User: The target is lactoylglutathione lyase from a Candidatus Bathyarchaeota archaeon.

Target sequence: MIEAIDHVEIVTRDMKKSIEFYTNVLGFSTHSRHKFDGSRGMTEIVYLKLGDSMLELLEFPDADEVGEGPQVGVRMFALRVSDMDEEVERLKGLGVEISQPPRNLGVSKRGEIKDPNGISIELRQW

Starting antibody Fv, each chain numbered sequentially: VH: QVQLVQSGAEVKKPGSSVKVSCKASGYDFSVFAYHWVRQAPGQGLEWMGWIFPGFGYAQYNEKFKGRVTITADKSTSTAYMELSSLRSEDTAVYYCARENDLIDYWGQGTTVTVSS VL: DIQMTQSPSSLSASVGDRVTITCKASQNIDDDLAWYQQKPGKAPKSLISSASTLQSGVPSRFSGSGSGTDFTLTISSLQPEDFATYFCQQFAVSSSTFGQGTKVEIK

In silico complex, binder last:
């Protein structure tokens, strides 16, 4: 039986900057870290945790930039927040790009931020 | 709690092989890399290689290429190091070790003695 | 491969002394360096990650510094239990390497 989403994988060109963002700004903690020889393009893997949620960061120094507009495939992932207005103000104070300001959708509030790789992340308050 | 428990001491003849096991407990085995490091009597630490069990990918110190095989069994959370064509200079304590940013946990070591 | 050269290979010091051990990399490794302590007959123990980050349970008299190619482990006030051999290790590339070790002897 499928039990949960185990993790989301994120490609970065700059592991140090990505770790700093996801740990210091978003509150993840480093779970594991390992470097490869780059023969397959990948130079490092890092697993990050927040509660039961896990992210896998993959460093490819020569990866293409994130595309603009809708692409076939995975679009973004979402993070649940307890207080949208408070969290957005905190993130603004840390210099995080708020790519879509919070909107009240009735049953929830939704906003978007960008990570240092240009990847969109949804914020959701239920 | 994190533990790495290695198999017991071995006495081997030149030309034979040895396979040392390293059982991990207390955490998710497959998301860490595991190193094998040896130390000859009175000598420093010598890196032999590592395995990342999540992908089954291993890398070896070129010095040991062709003689060392590092494997892992995710179902038993156990890493293995096999060293073939043993020589007297392979007499050492062999450690397994978990990498997290650095080596954060070491096994207790396995003494392998190669003598005729 | 990246060579790691430790200095000195051994030293003698008295309790209370400030002890400094250096590790030099043959190429830039940023801060991807760790320090370990090994007492006779025991497995090594982790002291410092990322050149300067003290591991949990390690006494505050231990500190690390440096980046690039030159790194230093300092024991601010040597204690009797600090008699050991100290190793650096680089994690900058997948093919890791250790320094040859520095033996600290108590006078």
């Amino acid at each position: 039986m499928i039990e949960a989403i185990d993790h989301v994988e994120i490609v970065t060109r700059d592991m140090k900057k990505s770790i700093e963002f996801y740990t210091n700004v978003l509150g993840f903690s480093t779970h594991s870290r390992h470097k490869f020889d780059g023969s397959r393009g990948m130079t490092e893997i890092v697993y990050l945790k927040l509660g039961d949620s896990m992210l896998e960061l993959l460093e490819f120094p020569d990866a293409d930039e994130v595309g603009e507009g809708p692409q076939v495939g995975v679009r973004m992932f979402a993070l649940r927040v307890s207080d949208m207005d408070e969290e957005v103000e905190r993130l603004k104070g840390l210099g995080v790009e708020i790519s879509q300001p919070p909107r009240n959708l009735g049953v929830s509030k939704r906003g978007e931020i960008k990570d240092p790789n240009g990847i969109s992340i949804e914020l959701r308050q239920w | 709690q994190v533990q790495l428990v290695q198999s017991g001491a071995e006495v081997k003849k030149p030309g034979s092989s040895v396979k040392v096991s390293c059982k991990a407990s207390g955490y998710d085995f497959s998301v860490f890399a595991y190193h094998w490091v040896r130390q000859a009597p009175g000598q420093g630490l010598e890196w032999m290689g590592w395995i990342f069990p999540g992908f089954g990918y291993a890398q070896y110190n070129e010095k040991f290429k062709g003689r060392v095989t590092i494997t892992a069994d995710k179902s038993t959370s156990t890493a293995y190091m096999e060293l073939s064509s043993l020589r007297s200079e392979d007499t050492a304590v062999y450690y397994c070790a978990r990498e997290n940013d650095l080596i954060d946990y070491w096994g207790q070591g396995t003494t392998v003695t190669v003598s005729s | 491969d990246i060579q790691m050269t430790q200095s000195p290979s051994s030293l003698s010091a008295s309790v209370g002394d400030r002890v400094t051990i250096t590790c030099k990399a043959s190429q830039n490794i940023d801060d991807d360096l760790a320090w370990y302590q090994q007492k006779p007959g025991k497995a090594p123990k982790s002291l410092i990650s990322s050149a300067s980050t003290l591991q949990s349970g390690v006494p505050s008299r231990f500190s690390g510094s440096g980046s690039g190619t030159d790194f230093t482990l300092t024991i601010s006030s040597l204690q009797p239990e600090d008699f050991a051999t100290y190793f650096c290790q680089q994690f900058a590339v997948s093919s890791s390497t250790f320094g040859q070790g520095t033996k600290v002897e108590i006078k």

Model: All structures and binding effects here are computed rather than measured, and may be mistaken.

User: What happens in the first round, with H:Y57L, H:E99Y and L:F91P?

Model: The variant ranks worse than the start. Originally, H:Y57 in CDR-H2 rests against the target's F36 and R40, H:E99 in CDR-H3 hydrogen-bonds to its H34, and L:F91 in CDR-L3 grazes its K35. The variant cannot be placed reliably, so its contacts are unknown. Losing the carboxylate beside the histidine may hurt, as may a loop-constraining proline.

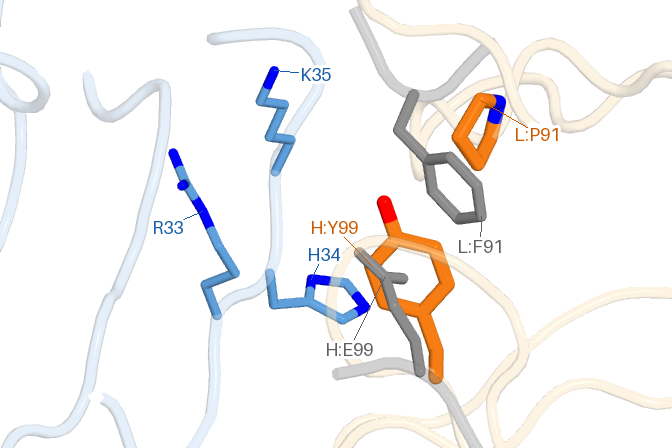
H:E99Y and L:F91P near the target's R33, H34 and K35, with old side chains gray, new ones orange and target residues blue. Only one of the repeated predictions is pictured each time, with dashes for its possible hydrogen bonds; a bond that most other predictions lack is treated as absent in the text.

User: How about H:F52W, L:D32R and L:V93G?

Model: Predicted affinity decreases sharply. In the start, H:F52 in CDR-H2 sits against the target's H34, F36 and I45, L:D32 in CDR-L1 forms a salt bridge with its K35, and L:V93 makes no lasting contact. No dependable pose emerges for the variant. Arginine would put a positive charge beside that lysine, and tryptophan may be too bulky, but the effects cannot be separated.

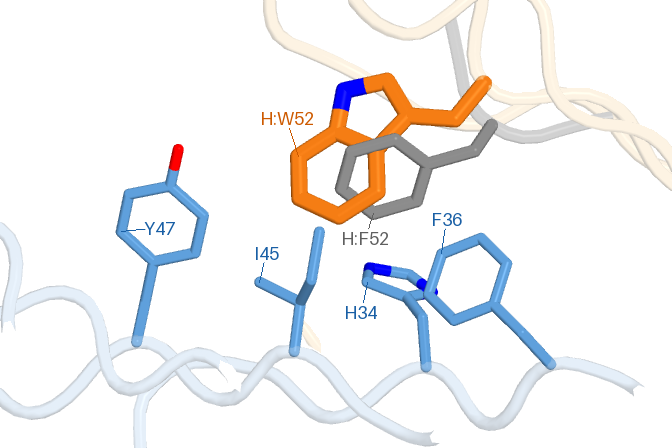
H:F52W with the target's H34, F36, I45 and Y47.

User: What do H:F32I and L:S94R do?

Model: Computed binding goes down. H:F32 in CDR-H1 normally lies along the target's strand at H31 and S32, while L:S94 in CDR-L3 meets its loop at F36 and D37. The new arrangement is uncertain. Isoleucine may cover the strand less well than a flat ring, or arginine may crowd a spot that suits serine.

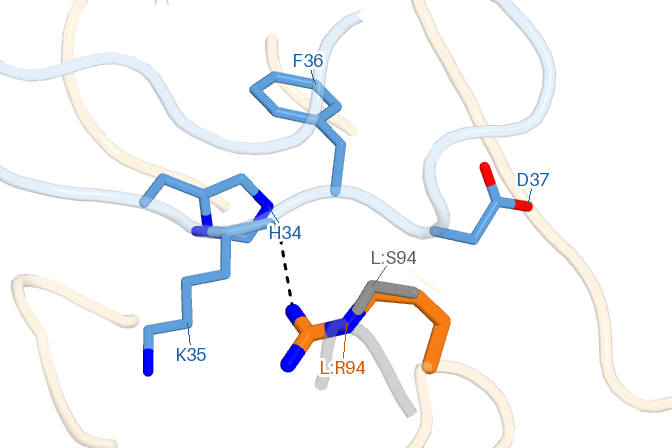
L:S94R beside the target's H34, K35, F36 and D37.

User: And H:A33D with H:F52I?

Model: That is a large predicted loss. H:A33 in CDR-H1 and H:F52 both touch the target's H34 in the start, and the variant has no trustworthy pose. Plausibly, aspartate is costly to bury where a methyl group fits, and isoleucine cannot replace the ring against the target's F36 and I45.

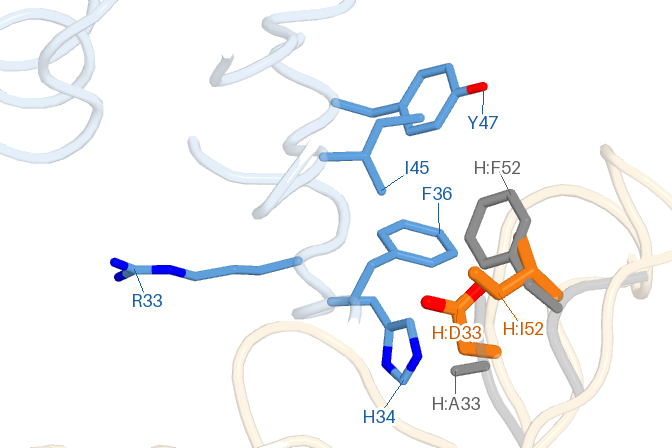
H:F52I and H:A33D, with the variant laid onto the earlier design's pose, near the target's H34, F36 and I45.

User: How does H:W50Y with H:Y57R fare?

Model: It is expected to be a weaker binder. H:W50 in CDR-H2 spans the target's H34 and F36, and H:Y57 adjoins its F36 and R40. Where the variant sits is unresolved, though tyrosine offers less surface than tryptophan, and the new arginine could repel the target's R40.

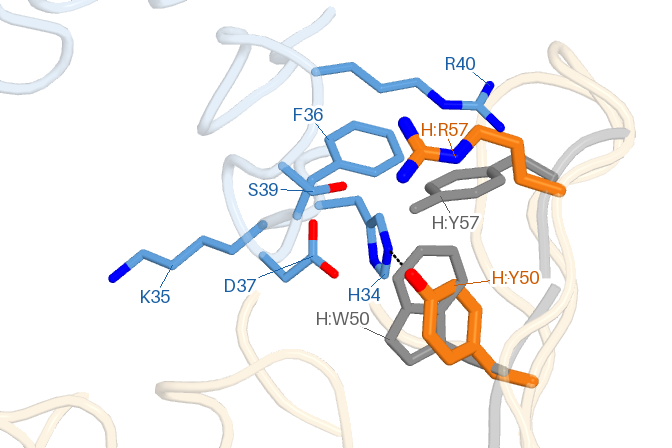
H:Y57R and H:W50Y among the target's H34, F36, D37 and R40.

User: What about L:F91R and L:V93L?

Model: This pair ranks worse, so the start remains the best design so far. L:F91 only brushes the target's K35, L:V93 has no persistent partner, and the variant's placement is unclear, so contacts explain little. A positive charge near K35 is one possible cause.

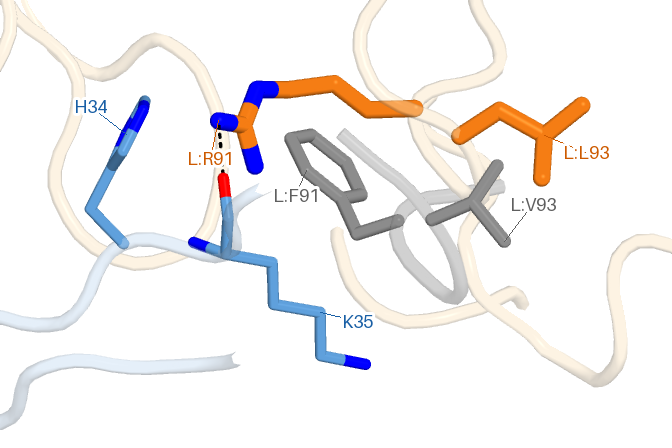
L:F91R and L:V93L near the target's H34 and K35.

User: What comes of H:V31I and L:D32E?

Model: Predicted affinity increases, and both substitutions are carried forward. H:I31 in CDR-H1 keeps the valine's backbone hydrogen bond to the target's S32 and its contact with Y47. L:E32 keeps the salt bridge to the target's K35.

New hydrogen bonds appear elsewhere, from H:Y57 to the target's D37 and from the backbones of L:F91 and L:A92 to its K35. Slightly longer side chains of the same chemistry may let the loops settle more closely, though neither substitution can be credited alone.

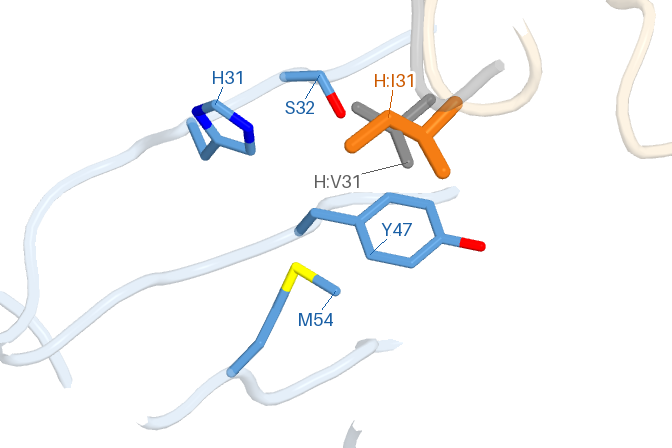
H:V31I with the target's H31, S32 and Y47.

User: Building on that, what do H:Y57L and L:A92P give?

Model: Computed binding goes down steeply from the best design so far. H:L57 still touches the target's F36 and R40 but lacks the hydroxyl that bonded to D37. L:P92 loses the alanine's backbone hydrogen bond to the target's K35, the bond from L:F91 goes too, and L:S94 leaves the target's F36. A new bond from H:N100 to the backbone of the target's R33 does not compensate. Proline may be distorting CDR-L3, although the leucine could also contribute.

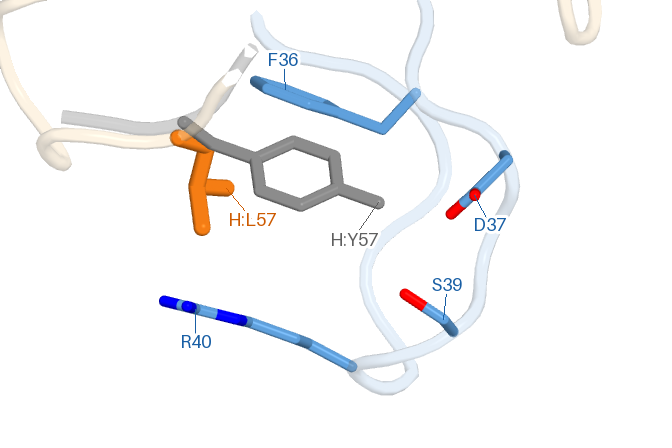
H:Y57L beside the target's F36, D37 and R40.

User: And H:Q59Y together with L:E32Y?

Model: The variant ranks far worse. Beforehand, H:Q59 in CDR-H2 just reaches the target's D37, and L:E32 pairs with its K35. The variant's position cannot be pinned down, but tyrosine cannot form that salt bridge, which makes the missing charge a likely factor.

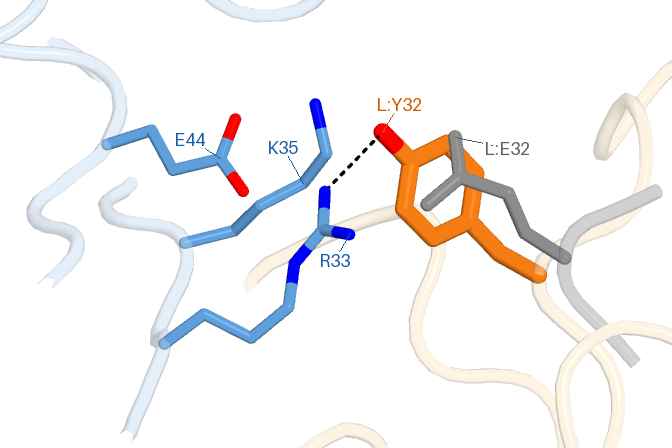
L:E32Y near the target's R33, K35 and E44.

User: What is the result of H:F52Y, H:D101A and L:F91Y?

Model: Predicted affinity is about unchanged, and the set is not kept. H:Y52 retains the ring contacts with the target's H34, F36 and I45, and L:Y91 retains the backbone bond to its K35. In CDR-H3, H:D101 hardly meets the target's R33, whereas H:A101 rests against it and forms a backbone-to-backbone hydrogen bond.

H:I31 and H:N100 also gain contact with the target's S32, and H:N100 bonds to the R33 backbone, but H:Y57 loses its bond to D37. These shifts may roughly cancel.

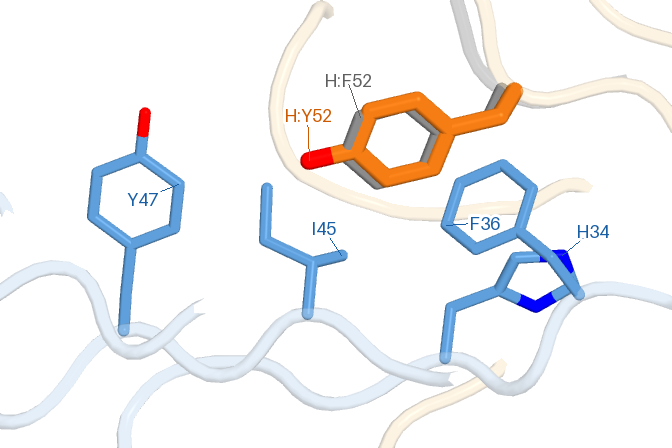
H:F52Y with the target's H34, F36, I45 and Y47.

User: What if H:F52Y and H:D101A come with H:Y57E instead?

Model: This is a predicted gain, and it becomes the best design so far. H:E57 stays against the target's F36 and trades the hydrogen bond to D37 for a salt bridge with R40, despite the like charge of D37 nearby. H:Y52 keeps the phenylalanine's contacts, and here H:A101 only skims the target's R33, as the aspartate did.

The salt bridge is an attractive explanation, and fits the poorer results of variants with leucine or arginine there. However, this round also differs from the previous one in lacking L:F91Y, so the glutamate's effect is not isolated.

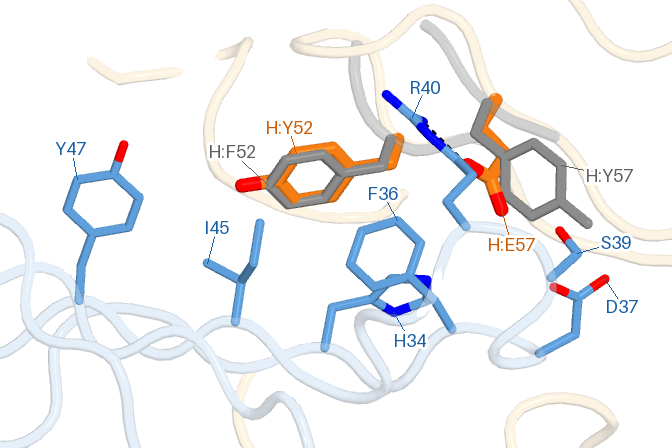
H:Y57E and H:F52Y among the target's H34, F36, D37, R40 and I45.

User: How do H:D28K and L:E32L compare with that?

Model: They are expected to make a much weaker binder. H:K28 in CDR-H1 gains a salt bridge to the target's D6, where the aspartate had no regular partner. But L:E32, though close to the target's acidic E44, was bridging both R33 and K35, and leucine merely grazes K35. H:F55 also loses contact with the target's F36. Every variant that removes the acid at light-chain position 32 ranks worse, which suggests that it matters, though it never changes alone.

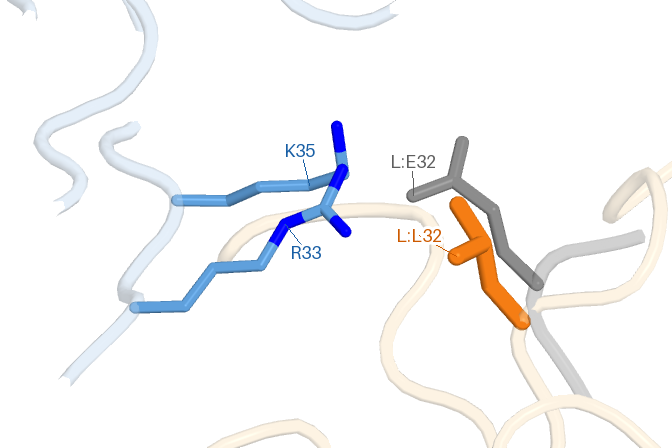
L:E32L beside the target's R33 and K35.

User: What about H:Y34T and H:F55L?

Model: Computed binding goes up, and both are kept. Neither H:Y34 in CDR-H1 nor its threonine replacement has a steady contact with the target. In CDR-H2, H:F55 touches the target's F36, M42 and I45, while leucine keeps only F36. The contacts do not explain the improvement; a subtle change in how the loops sit is possible.

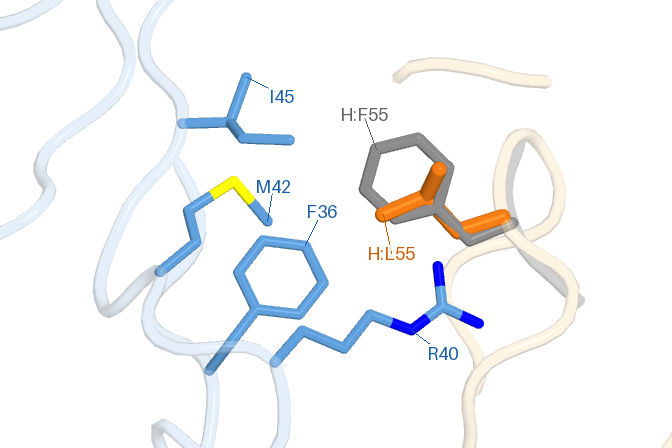
H:F55L with the target's F36, R40, M42 and I45.

User: And H:A33S with H:W50Y?

Model: Predicted affinity decreases greatly. Both new hydroxyls hydrogen-bond to the target's H34, and both residues still lie against it. However, H:Y50 lacks the tryptophan's contact with the target's F36, and H:E99 no longer nestles against H34. The added bonds apparently do not repay the lost close fit. Both rounds containing H:W50Y rank worse, although each includes another substitution.

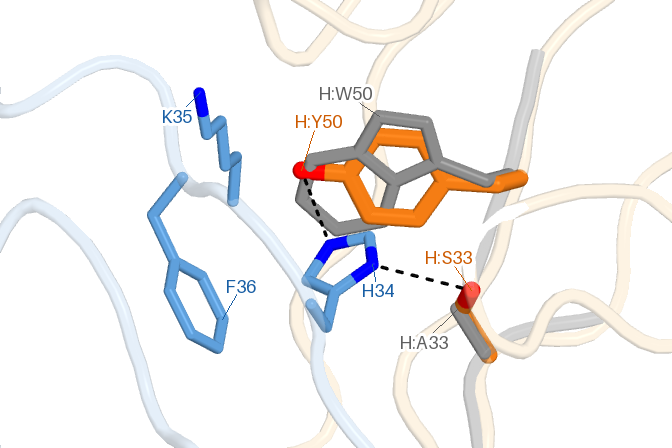
H:W50Y and H:A33S near the target's H34, K35 and F36.

User: Which design is best overall?

Model: The one carrying H:V31I, H:Y34T, H:F52Y, H:F55L, H:Y57E, H:D101A and L:D32E. It ranks far better than the start, and its interface is predicted with confidence.

Its sequence is: VH: QVQLVQSGAEVKKPGSSVKVSCKASGYDFSIFATHWVRQAPGQGLEWMGWIYPGLGEAQYNEKFKGRVTITADKSTSTAYMELSSLRSEDTAVYYCARENALIDYWGQGTTVTVSS VL: DIQMTQSPSSLSASVGDRVTITCKASQNIDDELAWYQQKPGKAPKSLISSASTLQSGVPSRFSGSGSGTDFTLTISSLQPEDFATYFCQQFAVSSSTFGQGTKVEIK

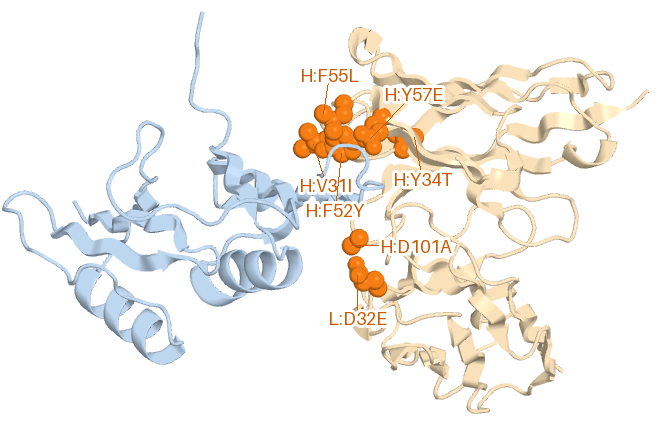
The whole final complex, with the target pale blue, the binder pale orange and side chains that differ from the start as orange spheres.

User: So what does this target want from a binder?

Model: The predictions favor a close, largely aromatic fit around the target's H34 and F36. That means tryptophan at H:50, phenylalanine or tyrosine at H:52, a small alanine at H:33, and H:E99 hydrogen-bonding to the histidine. H:L55 and the small L:S94 add contact with F36. Along the target's strand, H:I31 bonds to S32 through its backbone and touches Y47, H:F32 covers H31 and S32, and H:N100 bonds to the H31 backbone.

Around that core, the predictions favor acids facing the target's positive charges: L:E32 with K35, H:E57 with R40, and L:D30 with K16 in a helix.

They disfavor variants that remove the acid at L:32, place arginine near the target's K35 or R40, put proline in CDR-L3, or exchange the snug fit around H34 for extra polar groups. Since every round combines substitutions, these preferences are inferences about individual positions.